Reshaping a nanobody against a Moritella TPR repeat protein

The starting design is a nanobody that lays its CDR3 across helices and a loop of a TPR repeat protein from Moritella.

Target: MQTWKVLMENGNSCFDSKSWQDAEFCYQNAVEQIKQQWDNEPENEELLMAWISAQHNLAAVYEEQGQHYTALRYLTMPHQWMMSLLRGEFVSDSFKALATQGVKVTLMPLLDFSRRHPICESCFDALQVSPEWLADPHPTMH

Starting design: EVQLVESGGGVVQPGRSLRLSCAASGFTFSIYYMHWVRQAPGKGLEWIGYIGSGGSTRYNPSLKSLVTISRDDSTNTLYLQMNSLRAEDTAIYYCAKGSLPGLPSYSIDYLYYWGKGTLVTVSS

Co-folded model of the target and the binder:
């Protein structure tokens, strides 16, 4: 089994045990392993979907800890990135076609989150207008 | 702050080769995809290609045989090698930083950090 798959499974076990820091660690390391493999396989559908799943799992970790603004960032980034793929100029038509499904898959959790946690308009606007937020969801960390 | 400074432009004769450089600072260069984009006079932006954080390259199919992108992570420098230059290669050449660490950008609209560009003029 690939290293990122093991990390995702371990993260899920930590999440089920409510071990939030350990779950976060596993999912973040899974993201890094996915990115390393992605460099050599830039149109790999499994890696794209795995990355989305990892971001959504991280959003869930932060939501369970009451960190709703951070959770929103992890839901928003994959959706915006799928929108960029839909408009893609550097990708095959077949990979771009995946973007239509990716937009749907990333939109639904955002809508569900908004129903659970009404978000202030100024907070939402700040997320949408900041290219630094899009480029690095953890710009000041570490 | 992110800084990208292109250099190596100038006037060259058709058929010659030219190597452009992009000096990067203010971010961890080695973990970002880096792009080259050009704009010919009176034309829109044209994506040339990228090089990934792991060194993999992808090129605009119309330019693939004419260009080579490389990087030196020890000097934080991105390179564009252009061969057999033609008059239509006259353009301002920009380097741009990828938006997310370790991931490609799929569209010029999602490249937010650009250099000032360096002018290449191909004329006899």
């Amino acid at each position: 089994m690939q290293t990122w798959k093991v990390l995702m499974e371990n993260g899920n076990s930590c999440f089920d045990s409510k071990s939030w820091q350990d779950a976060e660690f596993c999912y973040q390391n899974a993201v890094e392993q996915i990115k390393q493999q992605w460099d050599n396989e830039p149109e790999n559908e499994e890696l794209l979907m795995a990355w989305i799943s990892a971001q959504h799992n991280l959003a869930a970790v932060y939501e369970e800890q009451g960190q709703h603004y951070t959770a929103l960032r992890y839901l928003t980034m994959p959706h915006q990135w799928m929108m960029s793929l839909l408009r893609g100029e550097f990708v095959s038509d077949s990979f771009k076609a995946l973007a239509t499904q990716g937009v749907k898959v990333t939109l639904m959790p955002l809508l569900d989150f908004s129903r659970r946690h009404p978000i202030c308009e100024s907070c939402f606007d700040a997320l949408q207008v900041s290219p630094e937020w899009l480029a690095d969801p953890h710009p000041t960390m570490h | 702050e992110v800084q990208l400074v292109e250099s190596g432009g100038g006037v060259v004769q058709p058929g010659r080769s030219l190597r452009l450089s992009c000096a990067a600072s203010g971010f961890t260069f080695s973990i970002y995809y880096m792009h080259w984009v050009r704009q010919a006079p009176g034309k829109g932006l044209e994506w040339i290609g990228y090089i990934g954080s792991g060194g993999s390259t992808r090129y605009n199919p119309s330019l693939k045989s004419l260009v080579t992108i490389s990087r030196d992570d020890s000097t934080n420098t991105l390179y564009l090698q252009m061969n057999s230059l033609r008059a239509e290669d006259t353009a301002i050449y920009y380097c741009a930083k990828g938006s997310l660490p370790g991931l490609p950008s799929y569209s010029i609209d999602y490249l937010y950090y650009w250099g000032k560009g360096t002018l290449v003029t191909v004329s006899s």

All structures and binding outcomes here come from computation, not measurement. Residues are numbered sequentially along each chain, not by an antibody scheme.

The binder's L100, L103, P104 and Y106 gather around target W81, while its H35, W47 and I108 meet target F90. Binder Y33 and CDR2 hydrogen-bond to target D39, and binder R58 forms a salt bridge with target E43. Each step alters the current lead, initially this design.

What happens with Y33H in CDR1? The modelled interaction gets much weaker, so the swap is dropped. The tyrosine rests against target D39 and hydrogen-bonds to it, whereas the variant has no reliable pose. Histidine may be too short to make the same bond.

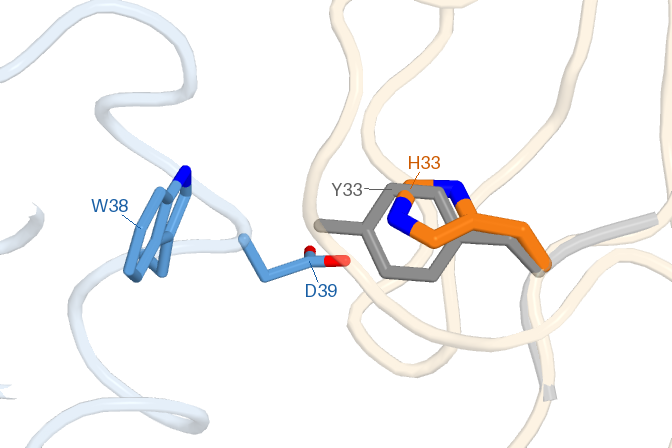
Y33H overlaid on the lead's pose, with the old side chain gray, the new one orange and target W38 and D39 blue. Each close-up shows one of several predicted models, with close polar atoms joined by dashes; the discussion ignores those that don't recur across predictions.

How does Y50V in CDR2 fare? It is predicted to bind far worse, and Y50 stays. The tyrosine only grazes target P42, and the variant cannot be placed with confidence, so the contacts do not explain the loss.

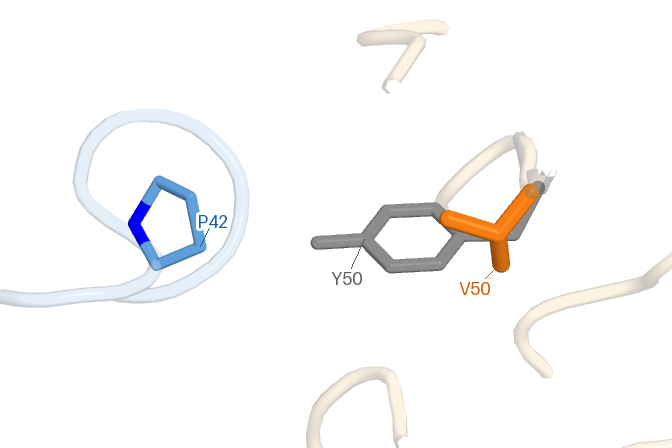
Y50V overlaid on the lead's pose beside target P42.

What about a longer, charged side chain there, Y50R? Computed binding again drops sharply, leaving no dependable pose, and the lead stands. Since neither valine nor arginine substitutes for it, the ring may support the binder's own loops.

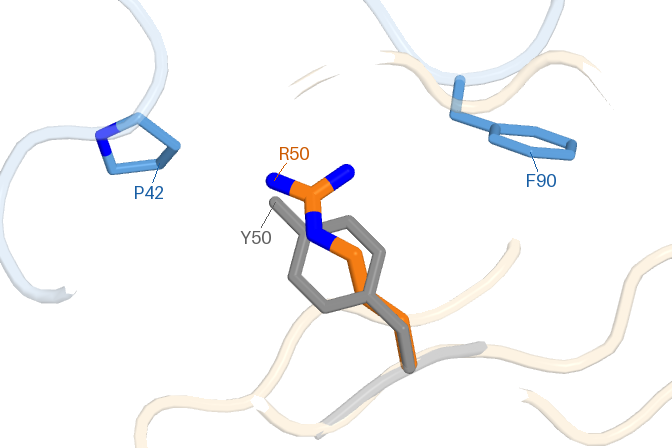
Y50R overlaid on the lead's pose near target P42 and F90.

What does S53H/S107K do? The pair is predicted to destabilize the complex greatly and is discarded. In the lead, the S53 backbone bonds to target D39, and S107 lies lightly against target S84 and the stretch from R87 to F90. Larger side chains might crowd either site, but the variant's pose is uncertain and neither swap is isolated.

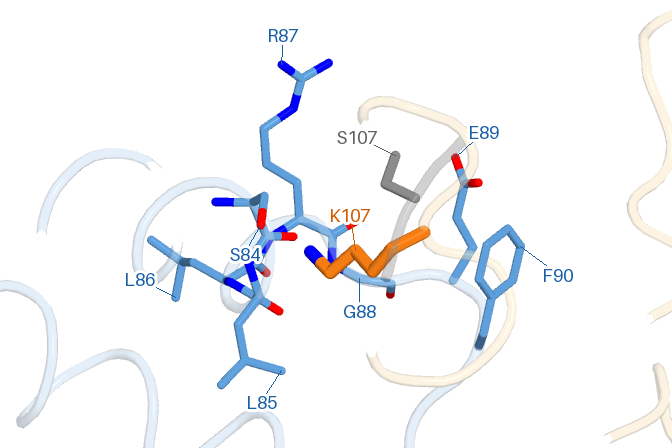
S107K overlaid on the lead's pose along target residues S84 to F90.

How does CDR3 respond to P101L/G102E? The change is computed to be strongly unfavorable and is not kept. The P101 backbone bonds to target K35, which G102 just brushes. Glutamate could in principle pair with that lysine, but no clear pose emerges. Replacing a proline and a glycine together may alter the loop's turn.

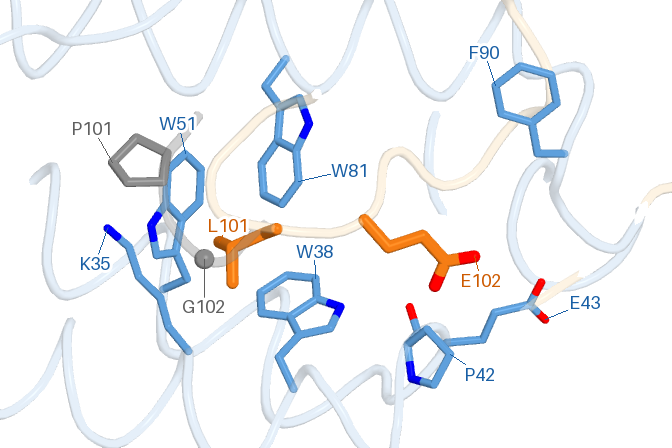
P101L/G102E overlaid on the lead's pose near target K35, W38, W51 and W81.

What follows from L100F? Computed binding goes up, and this variant becomes the current lead. Leucine touches target M77, W81 and A135; phenylalanine keeps M77 and W81 and trades A135 for Q80 and S84. Its broad ring probably covers this helical face more fully. Elsewhere, the binder's Y106 backbone gains a hydrogen bond to target S84, while binder Y113 loses its bond to target E132.

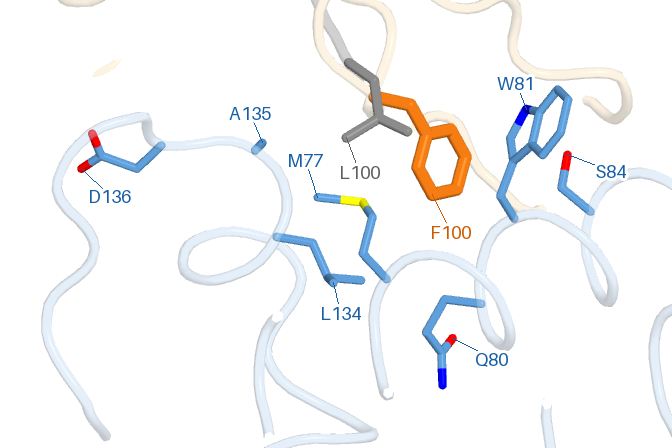
L100F among target M77, Q80, W81, S84 and A135.

What is the effect of another aromatic swap nearby, P104Y? It is predicted to bind much worse, so proline remains. The P104 backbone hydrogen-bonds to target W81, and the variant has no trustworthy placement. Proline's rigid ring may hold the backbone in position for that bond.

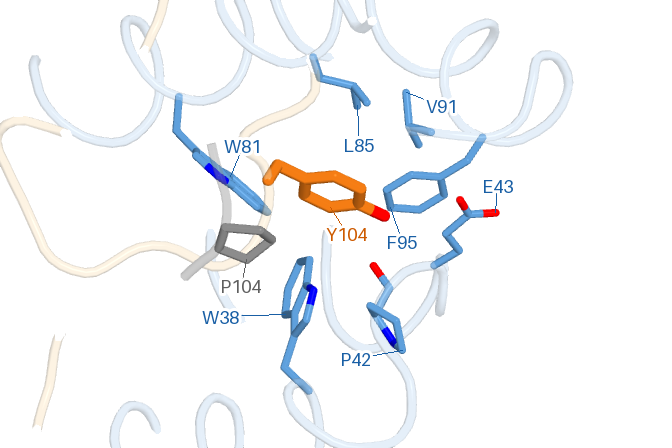
P104Y overlaid on the lead's pose near target W38, W81 and L85.

Where does G54T/Y113A take the design? The modelled interaction gets far weaker, and both swaps are set aside. T54 keeps the backbone bond to target D39 and adds a side-chain bond and packing there, but A113 gives up the tyrosine's contact with target P131. The pose also shifts, costing bonds from binder S56 to target D39 and from binder Y106 to target S84. A local gain can thus accompany an overall loss, though either swap could be responsible.

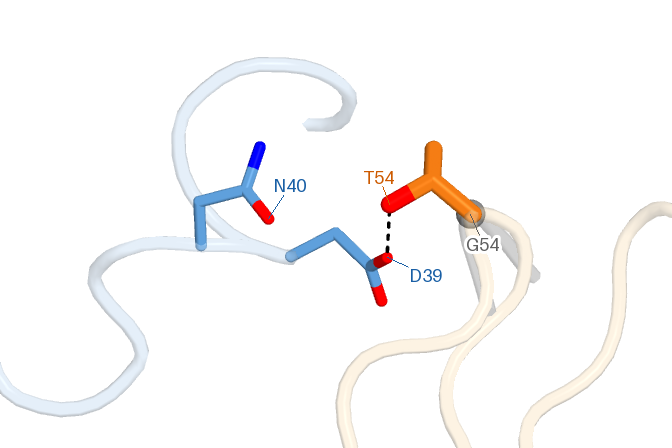
G54T beside target D39 and N40.

What comes of F100E/Y106N? Computed binding falls steeply, and the lead is unchanged. F100 covers the target helix around W81, while Y106 nestles against target W81, L85, V91 and F95. The variant's pose is unresolved, but two polar replacements, one of them charged, probably suit this largely hydrophobic surface poorly.

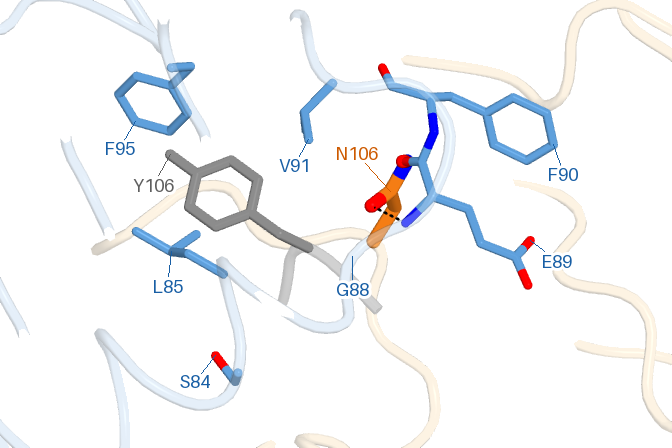
Y106N near target L85, F90, V91 and F95.

How does P104D compare with the current lead? It is computed to be highly unfavorable and is rejected. Without a reliable pose, the fate of the backbone bond to target W81 is unknown. Both bulky tyrosine and small aspartate fare badly, which suggests that proline's shape is what matters.

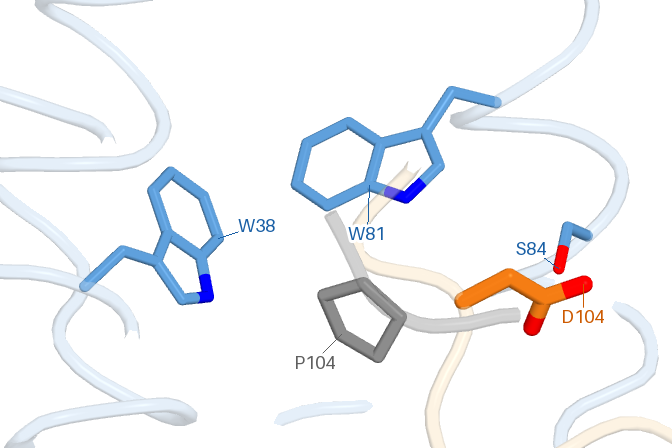
P104D overlaid on the lead's pose near target W38, W81 and S84.

What results from Y33V/Y106D? This step is predicted to destabilize the complex severely, gives no settled pose and is not carried forward. Valine cannot make Y33's hydrogen bond to target D39, and aspartate would bring charge to target L85 and V91. Either could account for the loss.

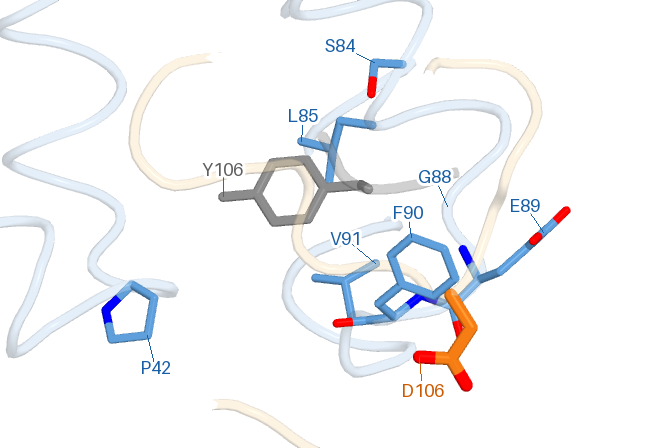
Y106D overlaid on the lead's pose near target L85, E89, F90 and V91.

And with Y106K/Y113N? The variant is predicted to bind far worse, so both tyrosines stay. Its contacts cannot be assigned, but it removes the rings that lie against the target's hydrophobic patch and its P131. Lost nonpolar packing is a plausible cause.

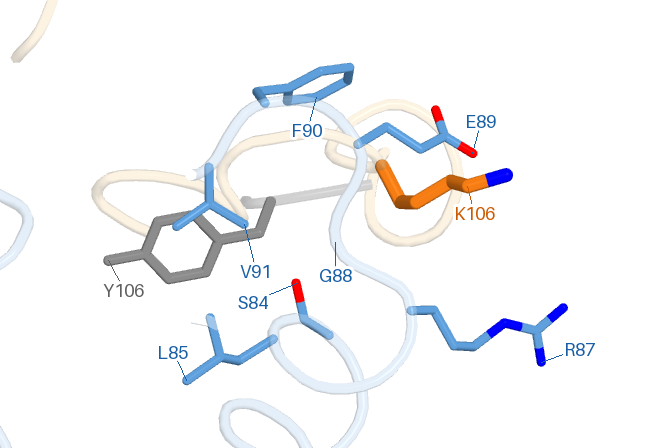
Y106K overlaid on the lead's pose near target L85, R87, E89 and V91.

What does Y106R do alone? The modelled interaction becomes much weaker, with no convincing pose, and the lead holds. Here position 106 is enough to cause the drop. Arginine's charged tip is probably a poor replacement for a ring against target W81, L85, V91 and F95.

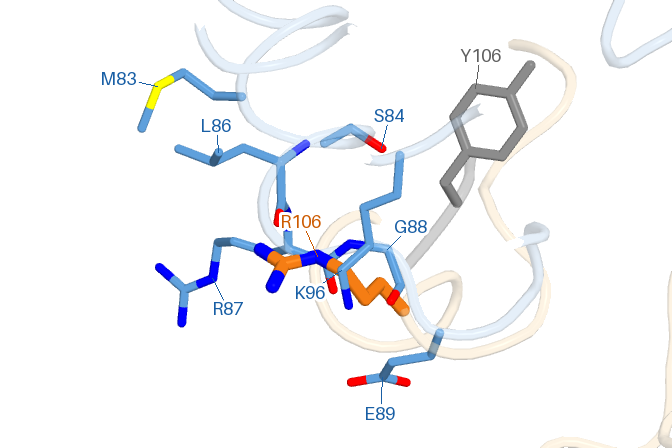
Y106R overlaid on the lead's pose near target S84, R87 and E89.

How about the neighboring swap S107I? Computed binding goes down by a wide margin, and serine is retained. In the current lead, S107 sits against target R87 and E89 and hydrogen-bonds to E89. The variant's placement is uncertain, but isoleucine lacks the hydroxyl and may be too bulky for this polar spot.

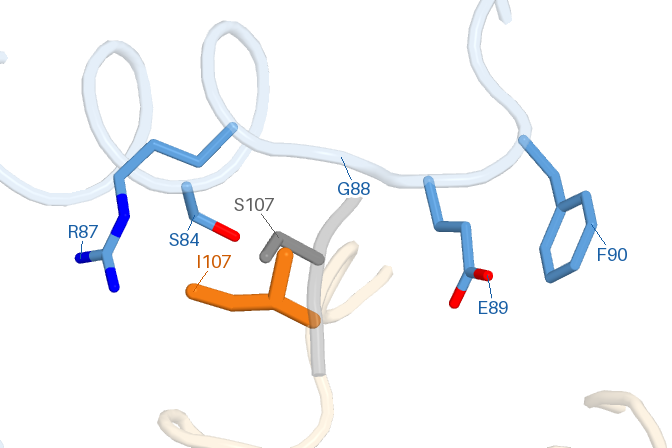
S107I beside target R87, G88, E89 and F90.

What difference does S53T make? It is predicted to stabilize the complex and joins L100F in the current lead. S53 by now has only slight contact with target D39, whereas T53 makes a backbone hydrogen bond to it. The added methyl group may steady the CDR2 turn. Binder Y110 also gains contact with target R87, while binder Y106 loses a bond to the backbone of target P42.

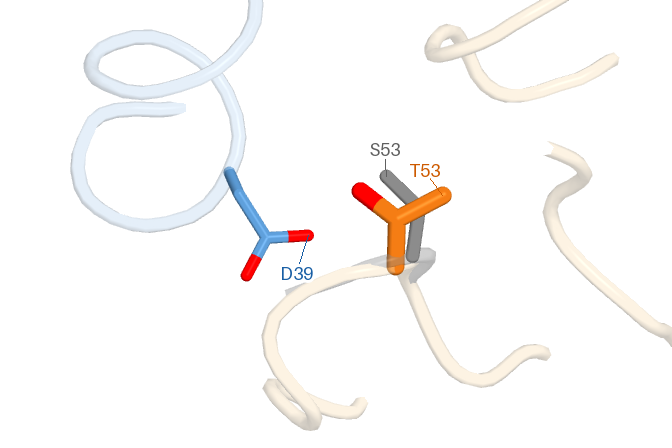
S53T beside target D39.

What happens with Y106L/Y110D? The pair is predicted to bind better, and both swaps are kept. L106 retains packing with target W81, L85 and V91, exchanges F95 for S84, and pairs its backbone with F90 as well as E89. Unlike the polar replacements, leucine preserves this position's hydrophobic character.

Y110 lay against target M83, S84 and R87; D110 still touches S84, now hydrogen-bonds to it, and forms a salt bridge with R87. Binder H35, P101 and S107 also gain interactions with target F90, M77 and E89, respectively. Because the swaps come together, neither can claim the gain alone.

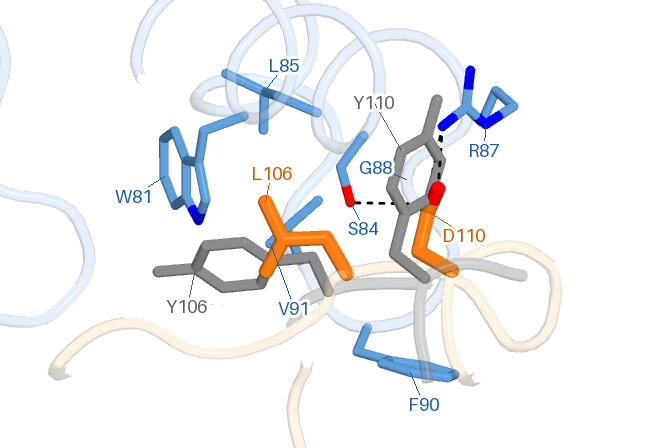
Y106L/Y110D among target W81, S84, L85, R87 and V91.

The best design overall carries S53T/L100F/Y106L/Y110D. It has a confidently modelled interface and is predicted to bind far better than the start.

Final design: EVQLVESGGGVVQPGRSLRLSCAASGFTFSIYYMHWVRQAPGKGLEWIGYIGTGGSTRYNPSLKSLVTISRDDSTNTLYLQMNSLRAEDTAIYYCAKGSFPGLPSLSIDDLYYWGKGTLVTVSS

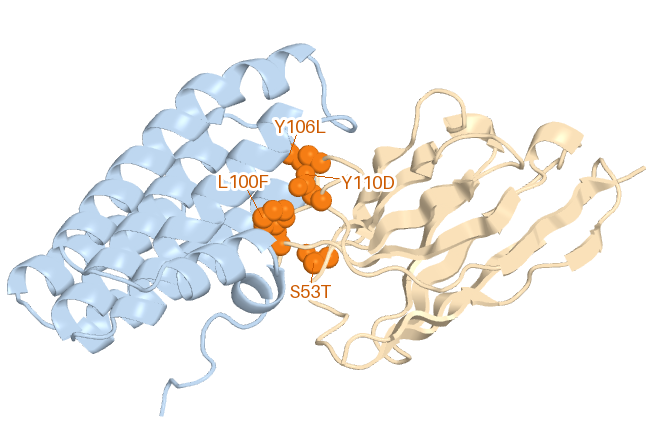
The final complex, with the target pale blue, the binder pale orange and side chains that differ from the start as orange spheres.

Against this target, the predictions favor a hydrophobic CDR3 around target W81: phenylalanine at binder position 100, leucine at 103 and a nonpolar side chain at 106, whose backbone pairs with target E89 and F90. Leucine serves there alongside aspartate at 110, which meets target R87. Binder H35, W47 and I108 cover target F90, and binder Y112 and Y113 reach target P131 and E132. On the polar side, the predictions favor binder Y33 and a compact CDR2 turn of T53, G54 and S56 at target D39, binder R58 opposite target E43, and a small hydroxyl side chain at 107 beside target E89.

They disfavor charged or small polar residues at binder position 106, bulk at 107, and the replacements tried for Y33, P104 and the P101 and G102 pair. The same goes for binder Y50, which matters in the predictions despite scarcely touching the target.